Student: What surface does this 93-residue minibinder cover on its target, an A28 family acid protease from an unclassified Formosa?

Target, possibly one domain of the protein: MTNKHSIEKILTENNFHKTKLHFTSSNHYKLIAKINGVKGWFILDTGASTTFVAKDLSKKYKLDYKETTIKAKGAGPEHIDANLSKNNRINLGKWQWKNCIIALIDLSPINTAFEAVNLAAVDVIIGADVLKNGSAVIDYDKNYLYMK

Starting binder: MRRRWRRMLRAAQRFAEAIKELREAKGSFDTDEEIEELIDEALRRSNASPELRRRVRRNEDLILRLLRAARDSGNIDNHLQAIVFILLLSPAQ

Computed backbone of the complex, before any changes:
Amino acid sequence: MTNKHSIEKILTENNFHKTKLHFTSSNHYKLIAKINGVKGWFILDTGASTTFVAKDLSKKYKLDYKETTIKAKGAGPEHIDANLSKNNRINLGKWQWKNCIIALIDLSPINTAFEAVNLAAVDVIIGADVLKNGSAVIDYDKNYLYMK
Amino acid sequence: MRRRWRRMLRAAQRFAEAIKELREAKGSFDTDEEIEELIDEALRRSNASPELRRRVRRNEDLILRLLRAARDSGNIDNHLQAIVFILLLSPAQ
Repeated sequence: MTNKHSIEKILTENNFHKTKLHFTSSNHYKLIAKINGVKGWFILDTGASTTFVAKDLSKKYKLDYKETTIKAKGAGPEHIDANLSKNNRINLGKWQWKNCIIALIDLSPINTAFEAVNLAAVDVIIGADVLKNGSAVIDYDKNYLYMK
Repeated sequence: MRRRWRRMLRAAQRFAEAIKELREAKGSFDTDEEIEELIDEALRRSNASPELRRRVRRNEDLILRLLRAARDSGNIDNHLQAIVFILLLSPAQ
């Protein structure tokens, strides 16, 4: 018997849906989720403002996009180019968000370097846009993500 | 939100640029100790903020592994981009 007011019981009674989190050797949490009905392992990143998908996986995840480039400008010589895909669906277990925007970023340089050191490729990063939309609660003790 | 992300991006890029410049100036770094010294000097030369230093320390093992893999490469830009990416990710709790 848990305490009379366990976090899980309270959240479940208030329409939160839980998804299991897995901590990895790359110091990140991953979870199983879907984009446009396609299942995959997604990195959870509370600091990323936007949800990203590796651009070379656009067909896999059924992400349509226009050749529109979003650049993050700074003092240095490097810029991050991104394309935007609209009208997508994200599922975290039973939780769903429709008509969301997903950024496509070329992750091949990063994934090439990761492969060289036997780290798993980065395919998808779930960011704060998704987490805020679902009023996310993270249980780092029991490794659950709750979304409503 | 995007301005804090841009500030961290620039800081991580300056750190990676310092690594590249130091490697080019000193040649190869063959031992883990030399790679650790490279990281420390890059933090000093890039005038790394306390926040960037925390992120580097948290990910030091990953950064060492990436730089180890890069030491035989004539072009380390992929490894530097991977390091910038790692440093941009918020620490998960």

Tutor: It covers a hydrophobic patch around the target helix bearing Ile110, Ala113, Phe114 and Val117, and a polar area including Asn27, His28 and Asp45. Binder helices 3 and 4 make most of the contact. All structures and binding effects here are computed predictions, not measurements.

Student: What happens with Leu62Phe and Phe85Ser in the binder?

Tutor: Predicted binding is far weaker. Leu62 originally touches target Ser26 and Leu119, while Phe85 nestles among target Ile110, Phe114, Val122 and Ile125. Serine probably leaves that hydrophobic pocket unfilled, but the variant has no reliable placement, and either edit could be responsible.

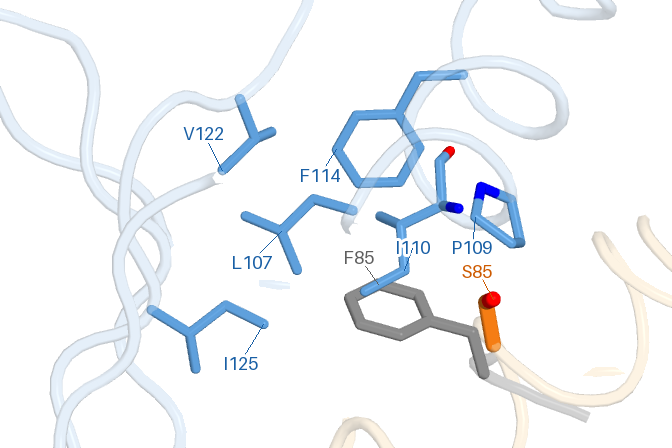
Phe85Ser near target Ile110, Phe114, Val122 and Ile125, with the old side chain gray, the new one orange and target residues blue. Each close-up shows one of several predicted models, with close polar atoms joined by dashes; the discussion ignores those that don't recur across predictions.

Student: And Phe85Thr alone?

Tutor: Predicted affinity decreases sharply. Of the ring's partners, threonine keeps only target Ile110. The binder shifts, and its Ser90 loses a backbone hydrogen bond to target Asp45. This suggests that a large hydrophobic side chain here anchors helix 4.

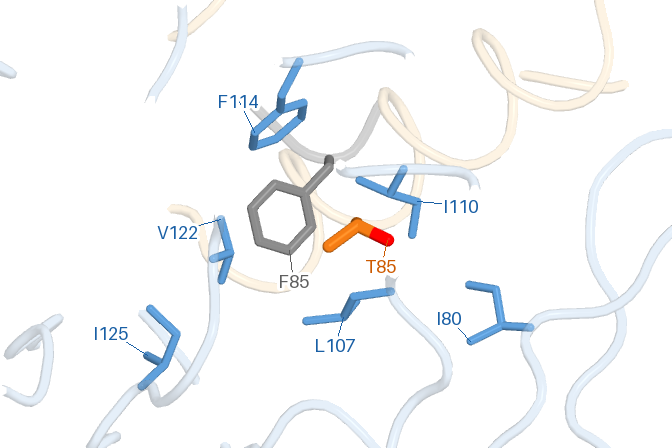
Phe85Thr with target Ile110, Phe114, Val122 and Ile125.

Student: What about Leu62Tyr with Arg65Trp, in helix 3?

Tutor: The pair is predicted to be very harmful, leaving no dependable binding arrangement. Arg65 originally hydrogen-bonds to the backbone of target Val117. Losing that bond or crowding Leu62's site with a ring might explain it.

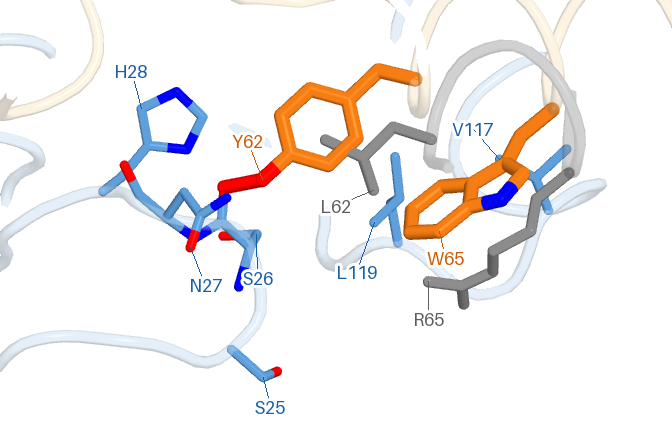
Leu62Tyr and Arg65Trp beside target Ser26, Val117 and Leu119.

Student: How do Gln13Glu and Leu62Glu fare?

Tutor: They are predicted to impair binding severely, so the starting design stays. Gln13, in helix 1, only grazes target Gly76 and Glu78. Added negative charges might repel Glu78 or sit poorly against target Leu119, though the new contacts are uncertain.

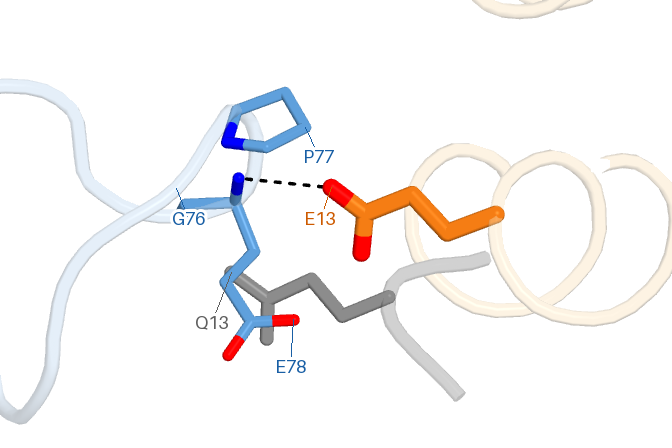
Gln13Glu near target Gly76, Pro77 and Glu78.

Student: What do Leu9Met and Leu66Phe do?

Tutor: Predicted binding is stronger, making this the best design so far. Met9 reaches target Pro77, whereas Leu9 had no consistent partner. In helix 3, Phe66 keeps target Ala113 and Val117 and adds Phe114. Either edit could help by covering more nonpolar surface.

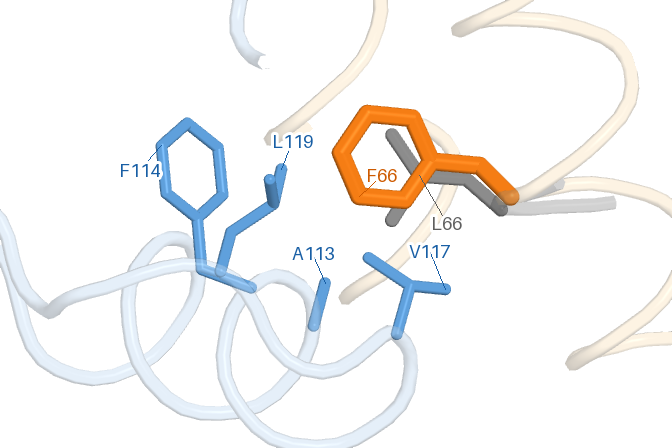
Leu66Phe with target Ala113, Phe114 and Val117.

Student: Building on that, what about Ala82Lys and Val84Ala?

Tutor: Predicted affinity decreases greatly, and the binder cannot be placed reliably. Before these helix 4 edits, Ala82 rests against target Phe114 and Val84 against target Pro77. Lysine may be too long and charged for its site, while trimming valine may cost contact.

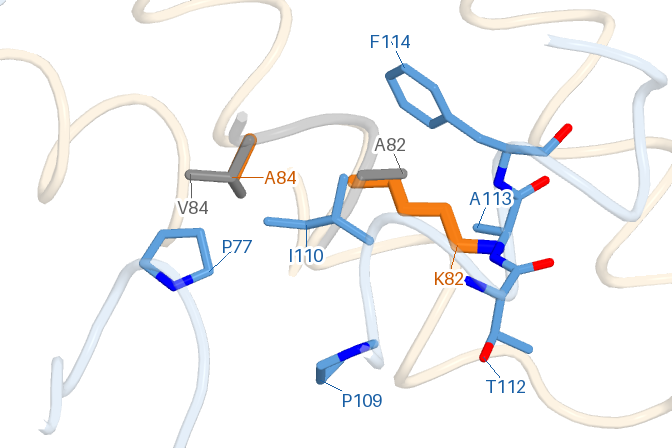
Ala82Lys and Val84Ala laid onto the earlier design's pose, near target Pro77 and Phe114.

Student: And Arg58Tyr, in helix 3?

Tutor: It is predicted to be harmless, with no real gain, and is not kept. Tyrosine leans against target Asn27 in place of a backbone hydrogen bond, and binder Ser90 loses hydrogen bonds to target Asp45 and Thr46. Those bonds seem dispensable or compensated here.

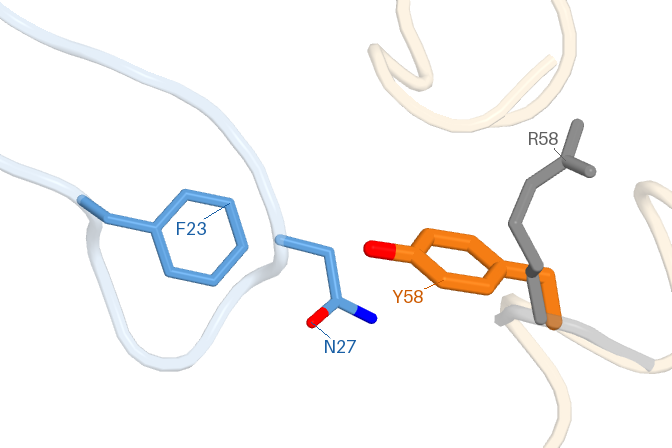
Arg58Tyr beside target Phe23 and Asn27.

Student: What does Trp5Arg do in helix 1?

Tutor: It is predicted to improve binding and is carried forward. Tryptophan only brushes target Gly47. Arginine settles against it and forms a salt bridge with target Asp45, so pairing opposite charges is the likely benefit. Binder Phe85 also gains contact with target Ile43.

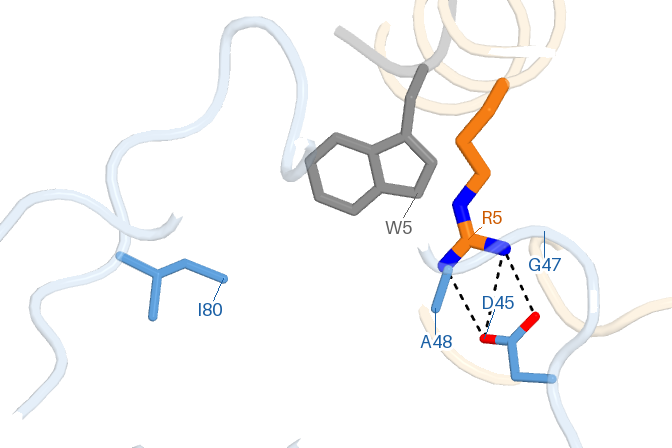
Trp5Arg with target Asp45, Gly47 and Ala48.

Student: How about Asn59Met with Ala82Met?

Tutor: Predicted binding is much weaker, with no trustworthy placement. Methionine cannot reproduce the hydrogen bond from Asn59, in helix 3, to target Asn27, and it may overfill Ala82's space against target Phe114. The two effects cannot be separated.

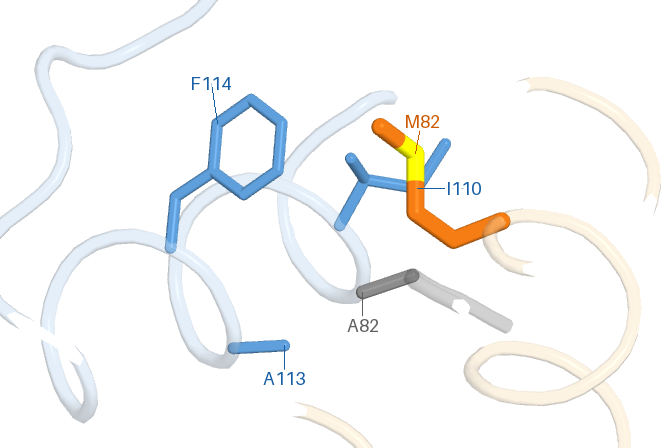
Ala82Met near target Ile110, Ala113 and Phe114.

Student: And His79Gln with Leu89Ile, in helix 4?

Tutor: Predicted affinity increases, and both join the best design so far. Gln79 has less contact with target Ala113 than histidine had, while Ile89 keeps target His28 and Asp45 and adds Ile43. In the following binder loop, Ser90 hydrogen-bonds to target Asn27's backbone, and Pro91 meets target Phe23 and Tyr29. Isoleucine's branching may fit better, but neither edit is tested alone.

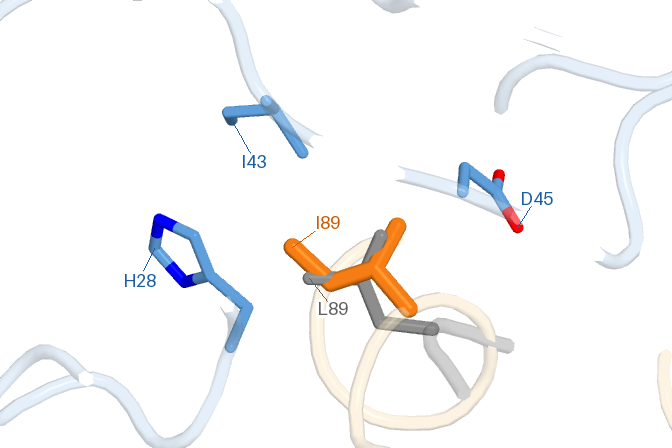
Leu89Ile with target His28, Ile43 and Asp45.

Student: What comes of Asn59Gln and Ala82Lys?

Tutor: Together they are predicted to be very harmful, and the binder's position becomes uncertain. The longer glutamine may miss Asn59's bond to target Asn27. Crowding at target Phe114 is also plausible, since each enlargement of Ala82 accompanies a large loss, though always alongside another edit.

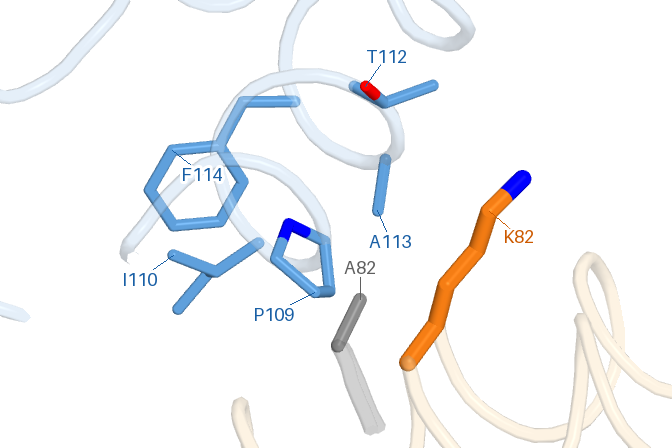
Ala82Lys beside target Ile110, Ala113 and Phe114.

Student: What about Val84Gln and Ile89Val?

Tutor: Predicted binding is about the same, and neither is kept. Position 84 trades a glancing contact with target Gly76 for one with Pro77. Val89 loses target Ile43 but retains His28 and Asp45, so a smaller branched side chain appears adequate.

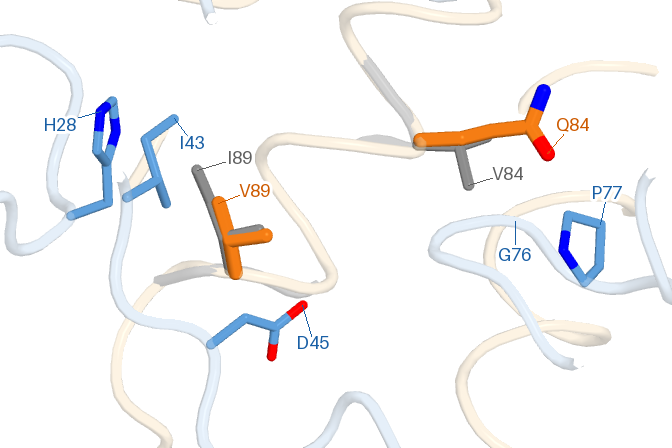
Ile89Val and Val84Gln near target His28, Ile43, Asp45 and Pro77.

Student: And Gln13Asp with Gln81Ala?

Tutor: Predicted affinity hardly moves, so both glutamines stay. Asp13 lies against target Pro77, which Gln13 only skims, while Ala81 in helix 4 loosens the contact with target Pro109. These positions may be tolerant, or their effects may cancel.

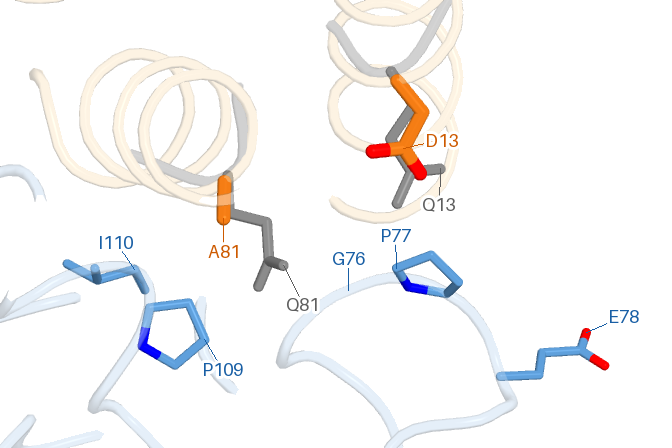
Gln13Asp and Gln81Ala with target Pro77, Pro109 and Ile110.

Student: How do Arg65Glu and Phe66Thr fare?

Tutor: They are predicted to impair binding greatly, leaving no credible bound arrangement. Glutamate cannot donate arginine's hydrogen bond to target Val117, and threonine is probably too small to span target Ala113, Phe114 and Val117. Either could loosen helix 3's hold.

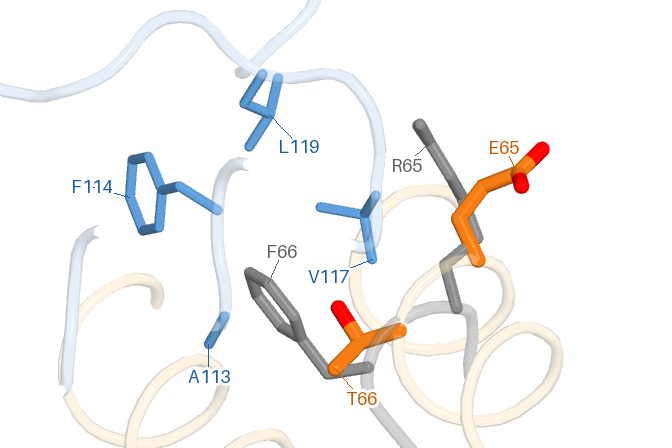
Phe66Thr and Arg65Glu near target Ala113, Phe114 and Val117.

Student: What happens with Arg5Leu and Gln13Tyr?

Tutor: Predicted binding is weaker, and the pair is dropped. Leu5 still touches target Gly47 but loses the salt bridge to Asp45 and hydrogen bonds to the Gly47 and Gly74 backbones. Tyr13 makes fuller contact with target Pro77. Given the Trp5Arg result, losing arginine is the likelier cause.

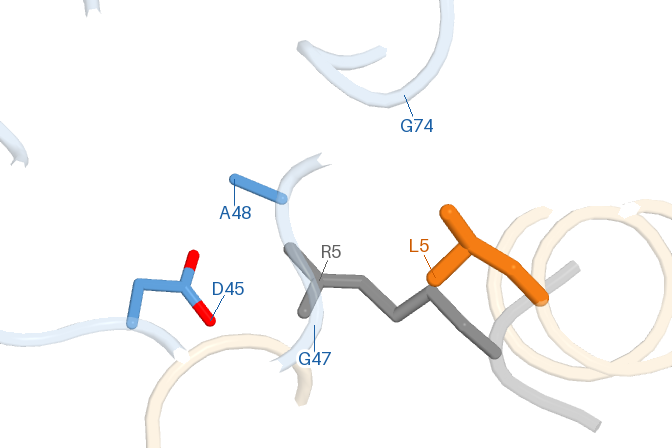
Arg5Leu beside target Asp45, Gly47 and Gly74.

Student: Which design is best overall?

Tutor: The one carrying Trp5Arg, Leu9Met, Leu66Phe, His79Gln and Leu89Ile. Its predicted binding is far stronger than the starting design's, and its interface is modelled with confidence.

Final binder: MRRRRRRMMRAAQRFAEAIKELREAKGSFDTDEEIEELIDEALRRSNASPELRRRVRRNEDLILRFLRAARDSGNIDNQLQAIVFILLISPAQ

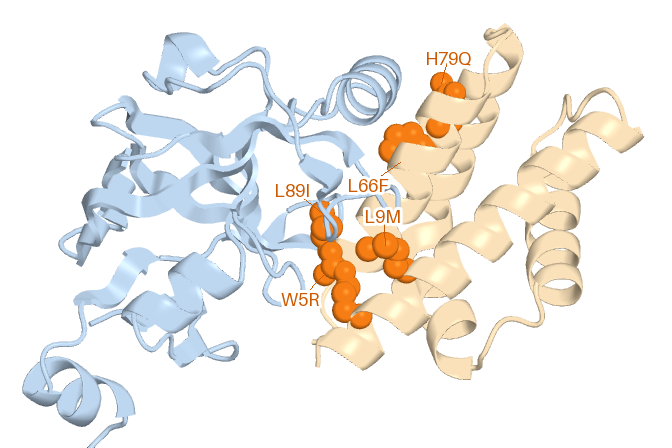
The whole final complex, with the target pale blue, the binder pale orange and side chains that differ from the start as orange spheres.

Student: So what does this target want from a binder?

Tutor: The predictions favor large hydrophobic side chains around target Phe114, most clearly binder Phe85 and probably Phe66. They also favor arginine at binder position 5, paired with target Asp45, and accept isoleucine or valine at 89, beside target His28.

On the less certain evidence of paired edits, they favor keeping binder Ala82 small, leucine at 62, and the hydrogen bonds from Asn59 and Arg65 to target Asn27 and Val117. They argue against a small polar residue at 85 and, more tentatively, against bulk at 82, rings or negative charge at 62, and removing the positive charge at 5.